The target is the HicB-like antitoxin domain-containing protein of a toxin-antitoxin system from the Microgenomates group.

Target sequence: MKTSILRYNVIIRKENRTFIAYVPSLGISDFGKTLEEAKRHVREAITCHIEGLIKTATEVPPPDAEEYYISYAEIPVPAGIKFAF

Starting minibinder sequence: GEELREKIRELVEEYAERAEKSEDPEKVVKEFVEEAKKIAPDKVNEKKARRVAKNAKYLSASSLKELLGSLIRGIIP

Modelled complex:
């Protein structure tokens, strides 16, 4: 039996004491109380999602690009701005 | 296909809003899971759903909404 390895990028953010792991290409997320736990949980979630697609003969999203960059932008705004939500 | 995805999206929006306003978000998540099973009976990740339910009170509203959508295998909200 041959296997292939699919690579999907994971972006992890910390909210309070919880780590949220997001997979942009699949639109799925998971979480953990530590960075490593969030990474483990999201890997399990990816696996479950892909297995579901395979079982229903649904096309699997292609693996992510070899290079991927995340950055930030800082935008000056007037003081006292209220944020939605 | 598309009908199922839209039904799930609507369900996620409804229950995320209810959980945000609830004093018992764990119960709201459990109710979401039961409704999701009616719509997509073989696609709910129940082990993950239990973790989300137990931790719902510690999650921001937007993160909970994101995680609810992610409980449905093979459907992206």
């Amino acid at each position: 039996m041959k296997t292939s390895i699919l690579r999907y990028n994971v972006i992890i953010r910390k909210e309070n004491r919880t780590f949220i792991a997001y997979v942009p290409s699949l639109g799925i997320s998971d979480f953990g109380k530590t960075l490593e736990e969030a990474k483990r949980h999201v890997r399990e979630a990816i696996t479950c999602h892909i297995e579901g697609l395979i079982k229903t003969a649904t096309e699997v999203p292609p693996p992510d690009a070899e290079e991927y960059y995340i950055s930030y932008a800082e935008i000056p705004v007037p003081a006292g701005i209220k944020f939605a939500f | 296909g598309e009908e199922l995805r839209e039904k799930i999206r609507e369900l996620v929006e409804e229950y995320a809003e209810r959980a945000e306003k609830s004093e018992d978000p764990e119960k709201v998540v459990k109710e979401f899971v039961e409704e999701a099973k009616k719509i997509a009976p073989d696609k709910v990740n129940e082990k993950k759903a239990r973790r989300v339910a137990k931790n719902a009170k510690y999650l921001s509203a937007s993160s909970l909404k994101e995680l609810l959508g992610s409980l449905i295998r093979g459907i992206i909200p």

Every structure and binding effect described here is computed, and none has been measured.

## Trial 1: S70F

Does S70F make the binder less sticky toward the target? Yes, it is predicted to be far less sticky. The binder's S70, in helix 4, rests against target strand residues I28 and S29 and hydrogen-bonds to the S29 backbone. Phenylalanine lies against G27 and I28 but cannot make that bond, and binder residues R73 and G74 lose touch with a target helix. The site seems to suit a small polar side chain.

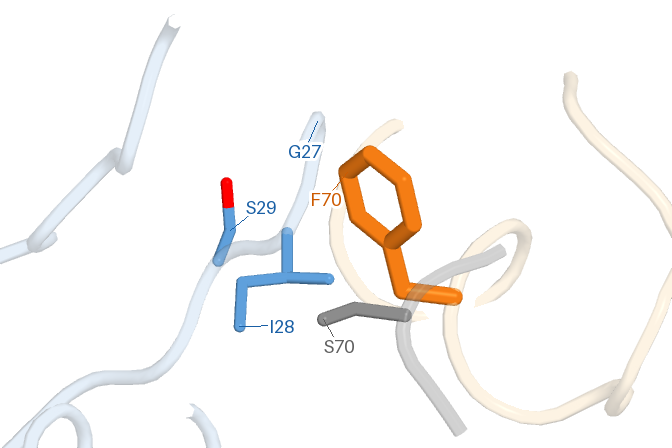
S70F beside target G27, I28 and S29, with the old side chain in gray, the new one in orange and target residues in blue. Only one of the repeated predictions is pictured each time, with dashes for its possible hydrogen bonds; the discussion ignores those that don't recur across predictions.

## Trial 2: S62G and L67R

Are S62G and L67R together a gain, a loss or a wash? A large predicted loss, with no reliable bound structure. Both sit in helix 4, where S62 has no steady contact and L67 nestles against target S29, D30 and F31. Burying a charge there could be costly, and glycine could loosen the helix, but this trial cannot separate the effects.

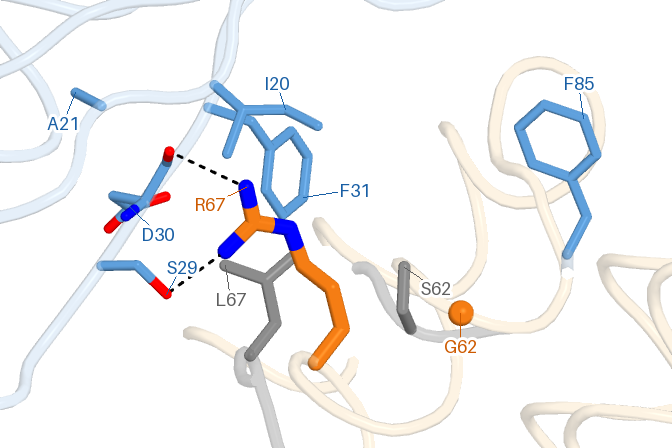
S62G and L67R with target I20, A21, S29, D30, F31 and F85.

## Trial 3: I75S

Does the I75S variant lose affinity? No, predicted affinity is about the same, and the parent stays. In the binder's tail, isoleucine and serine both merely graze target H49, so there is probably little to lose.

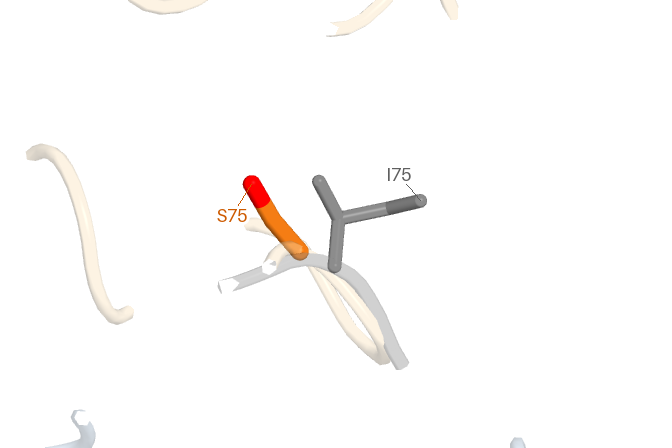
I75S, with no target residue close enough to draw.

## Trial 4: E66P

With E66P, does the binder grip less tightly? Yes, its modelled grip weakens. E66, in helix 4, forms a salt bridge with target R13 and a hydrogen bond with S29. Proline touches target Y22 and S29 but makes neither polar link. Their loss is the likely cost, perhaps compounded by proline's tendency to disrupt helices.

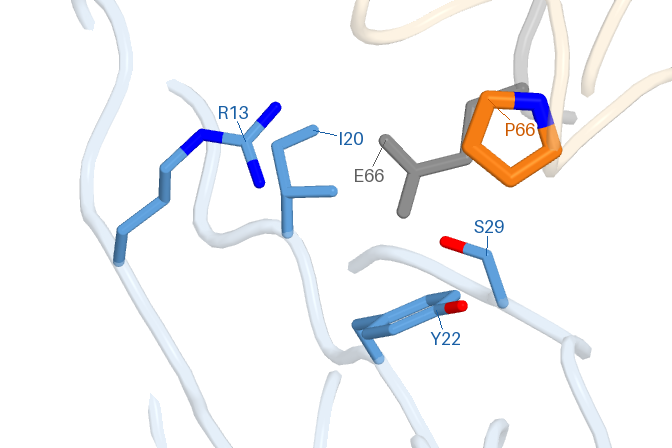
E66P with target R13, I20, Y22 and S29.

## Trial 5: R73M

Where does R73M land: gain, loss or wash? A predicted gain, and this variant becomes the parent. Arginine and methionine both lean on target C48 from the binder's tail, so the contacts alone do not explain the improvement. An uncharged side chain may sit more comfortably against the cysteine.

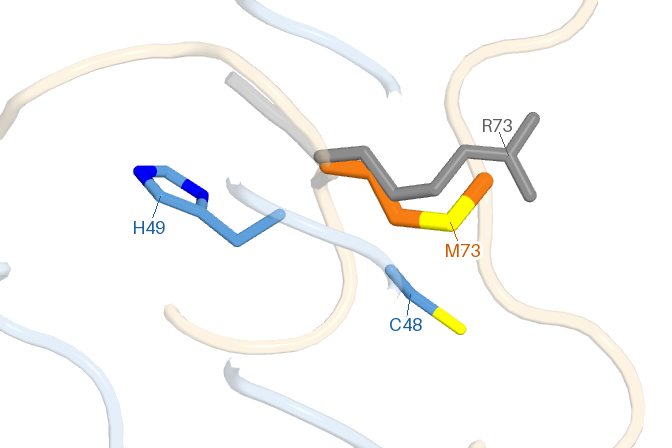
R73M beside target C48 and H49.

## Trial 6: R51I and I75K

Do R51I and I75K cost the binder affinity? Yes, the predicted drop is large, and no convincing complex emerges. R51, in helix 3, forms a salt bridge with target D30, hydrogen-bonds to H41 and lies against F31 and H41. Isoleucine can offer neither polar interaction. That makes R51I the likelier culprit, since binder I75 only brushes the target, though I75K is never tested alone.

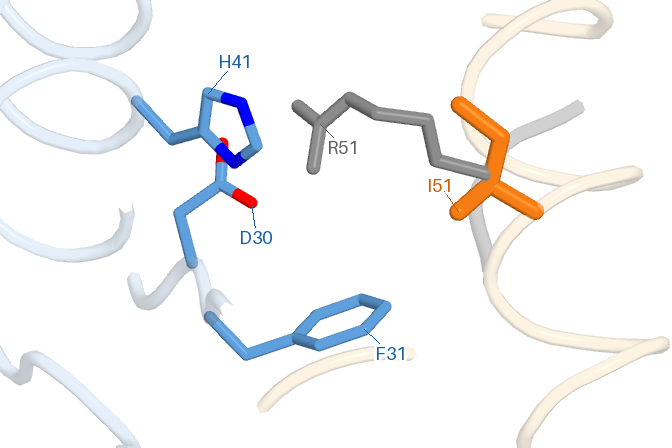
R51I with target D30, F31 and H41.

## Trial 7: L67R

Is the binder less sticky with L67R alone? Yes, far less in the prediction, which finds no dependable binding arrangement. The mutation is therefore damaging even without S62G. Leucine's snug fit against target S29, D30 and F31 apparently cannot be matched by a long, charged side chain, despite the nearby aspartate.

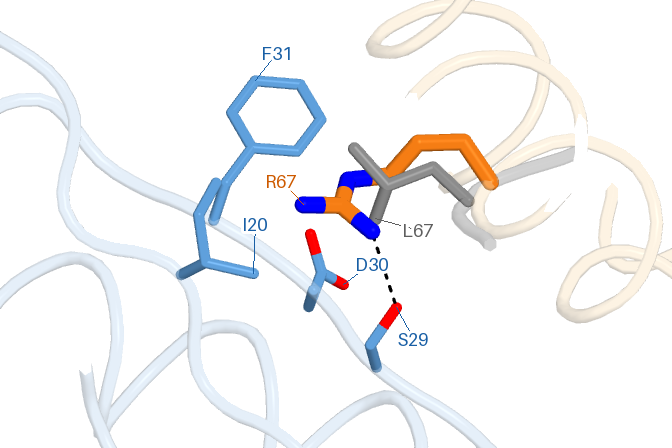
L67R with target I20, S29, D30 and F31.

## Trial 8: M73Q

Is M73Q a gain, a loss or a wash? A computed wash, so the parent keeps methionine. Glutamine rests on target C48 just as methionine does. Since a polar, neutral residue serves about as well, the earlier gain may owe more to removing arginine than to adding hydrophobicity.

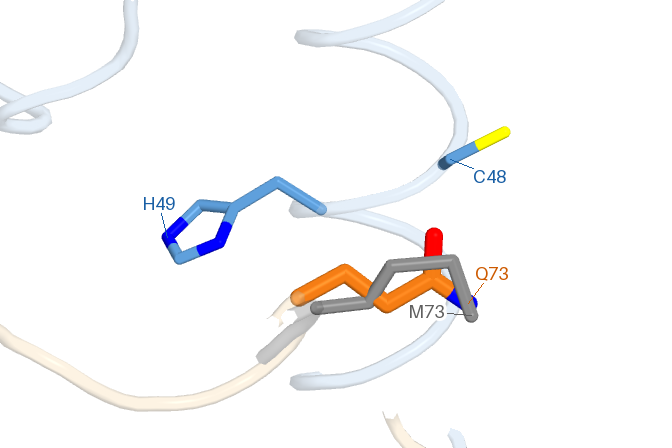
M73Q beside target C48 and H49.

## Trial 9: N45M

Does the N45M variant lose affinity? No, it gains predicted affinity and becomes the parent. N45, in the loop before helix 3, hardly reaches target C48. Methionine stretches across target helix residues A45, C48 and H49, plausibly because a long nonpolar side chain covers this surface better. The binder's S70 also gains a backbone hydrogen bond to H49, and its I76 settles against target L26.

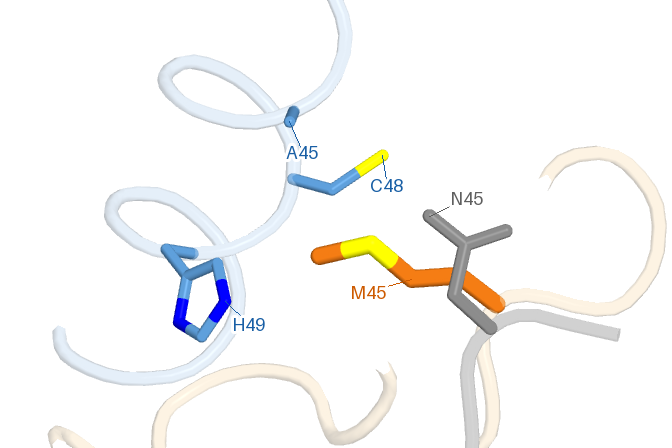
N45M with target A45, C48 and H49.

## Trial 10: R51Y

Does R51Y leave the binder less sticky? Yes, it is modelled as much less sticky. Tyrosine keeps contact with target F31 but gives up arginine's links to D30 and H41, reaching T18 and K33 instead. The binder shifts, and its M45 leaves target C48 and H49. Binder K48 picks up a salt bridge to D30, but that apparently cannot replace arginine's anchoring role.

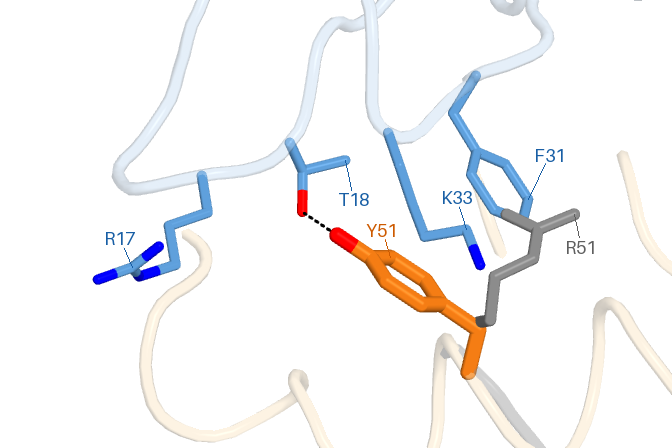
R51Y with target R17, T18, F31 and K33, the old binder overlaid on the new pose.

## Trial 11: E66N

Gain, loss or wash for E66N? A predicted loss. The shorter, neutral asparagine only skims target S29, giving up both the hydrogen bond there and the salt bridge to R13. Proline loses the same links, which suggests that glutamate's charge and reach are what count.

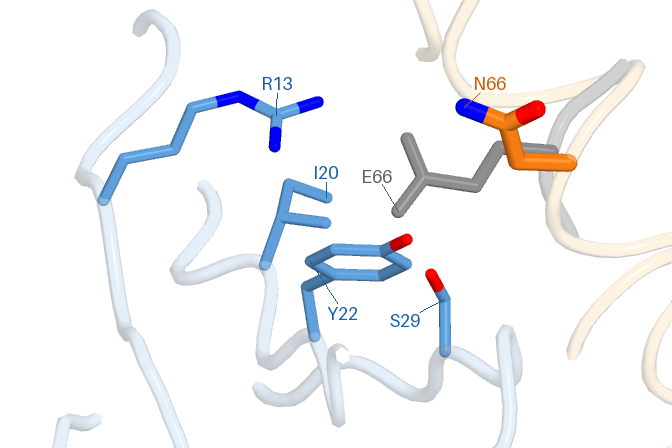
E66N with target R13, I20, Y22 and S29.

## Trial 12: L67I and S70V

Does pairing L67I with S70V reduce affinity? Yes, computed affinity falls sharply. Isoleucine retains contact with target S29 and F31 but not D30. Valine touches target I28 and A45 but lacks the hydroxyl to bond with the S29 backbone. Binder K48 loses its own bond to that backbone too, while gaining salt bridges to target D30 and E44. Either mutation could be responsible.

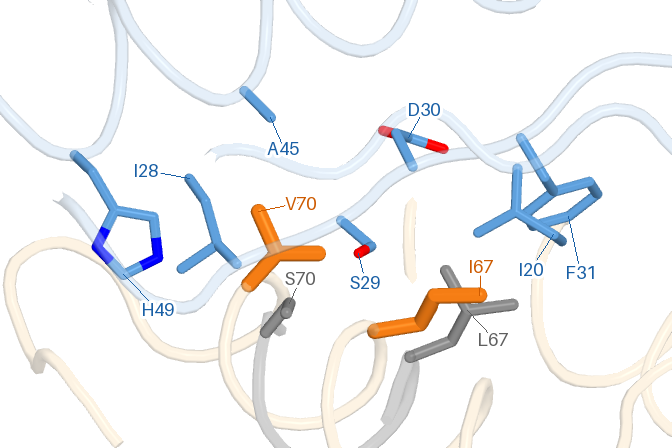
L67I and S70V with target I20, I28, S29, D30, F31, A45 and H49.

## Trial 13: L67R

Now that the parent carries M45, does L67R make it less sticky? Yes, predicted binding is much weaker, again without a trustworthy bound structure. The added contact with the target helix does not seem to compensate for losing leucine against S29, D30 and F31.

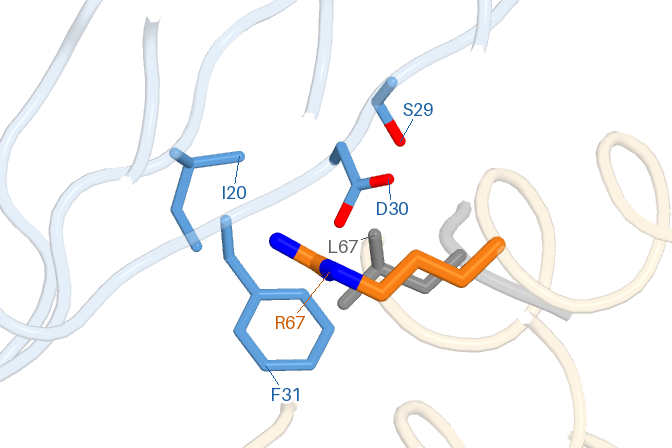
L67R alongside target I20, S29, D30 and F31.

## Trial 14: R51K

Does R51K come out as a gain, a loss or a wash? A large modelled loss. Lysine still touches target F31 and hydrogen-bonds to H41, but the salt bridge to D30 disappears, as does the backbone bond from binder S70 to target H49. Positive charge alone seems insufficient. Arginine's broad, flat guanidinium group may be needed to engage D30 and H41 at once.

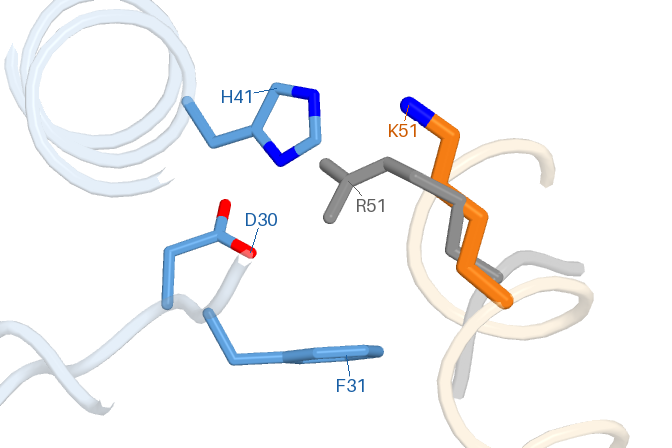
R51K with target D30, F31 and H41.

## Trial 15: S70V

Does S70V on its own lose affinity? Yes, predicted affinity drops. Valine sits against target I28 and S29, but the hydrogen bonds to S29 and H49 vanish, and binder M45 and M73 pull away from target C48. As with phenylalanine, the missing hydroxyl is a likely cause. The loss is smaller than in trial 12, suggesting that L67I adds harm there.

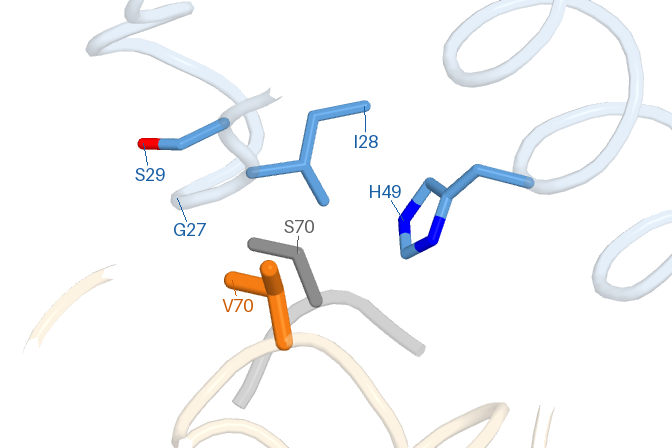
S70V with target G27, I28, S29 and H49.

## Trial 16: I72N

With I72N, is the binder any less sticky? No, it is predicted to be about equally sticky, and the parent is unchanged. Either side chain makes only glancing contact with target H49, which probably explains the tolerance. Further along the binder's tail, I76 replaces P77 against target G27.

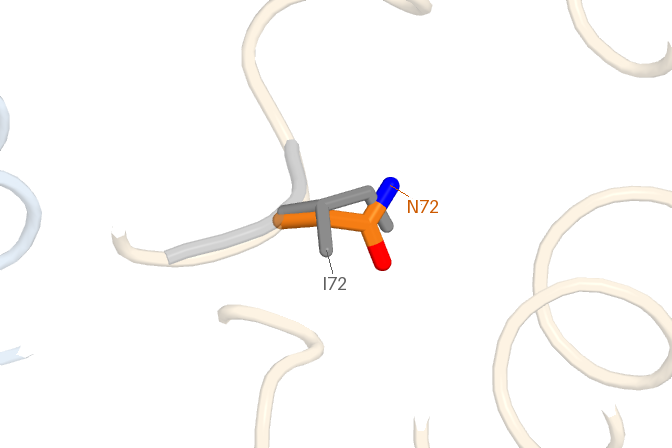
I72N, with no target residue near enough to show.

## Trial 17: L4E and P77W

Do L4E and P77W add up to a gain, a loss or a wash? A predicted gain, and both are kept. Position 4, in helix 1, has no steady target contact before or after. At the binder's tip, tryptophan retains proline's contact with target G27 and adds a backbone-to-backbone hydrogen bond with L26, possibly because it has the amide hydrogen that proline lacks.

Binder I75 also gains a backbone bond to target H49, I76 meets I28, and K48 forms a salt bridge with D30. The contacts point toward P77W, but neither mutation is tested alone.

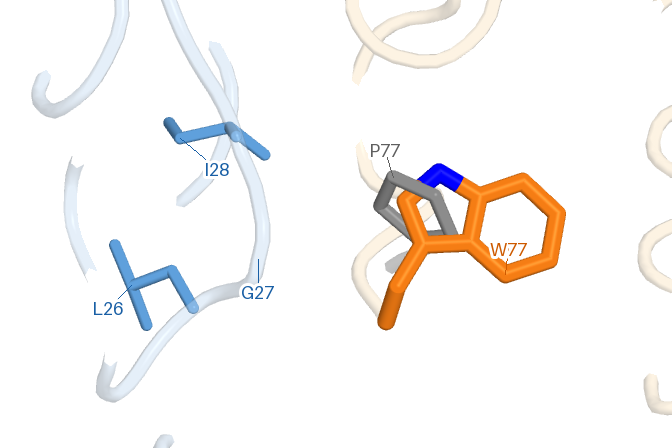
P77W beside target L26, G27 and I28.

## What the target wants

The best design carries L4E, N45M, R73M and P77W. It is predicted to bind far better than the starting design, with a confidently modelled interface.

Final sequence: GEEEREKIRELVEEYAERAEKSEDPEKVVKEFVEEAKKIAPDKVMEKKARRVAKNAKYLSASSLKELLGSLIMGIIW

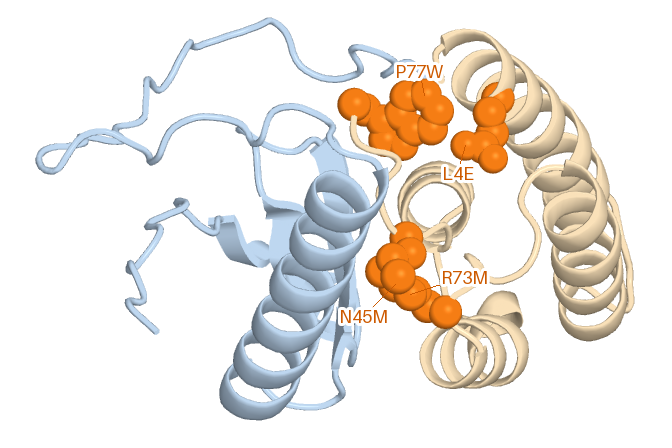
The whole final complex, with the target in pale blue, the binder in pale orange and the changed side chains as orange spheres.

The predictions favor preserving the binder residues that meet the target's strands: arginine at 51 for D30, F31 and H41, glutamate at 66 for R13 and S29, leucine at 67 against S29 through F31, and serine at 70 for the S29 backbone. Binder K48, N55, S60 and S63 support this region, though none is varied here.

Around that core, the predictions favor methionine at 45 and an uncharged methionine or glutamine at 73, both against target C48. They also favor a tail whose backbone bonds to target H49 and L26, with binder I76 tucked among target L26, I28, H49, L53 and P61. Binder positions 72 and 75 tolerate the small polar residues tried.

The changes predicted to weaken binding, and so best avoided, are arginine at 67, a nonpolar side chain at 70, loss of the acid at 66 and replacement of R51, even by lysine.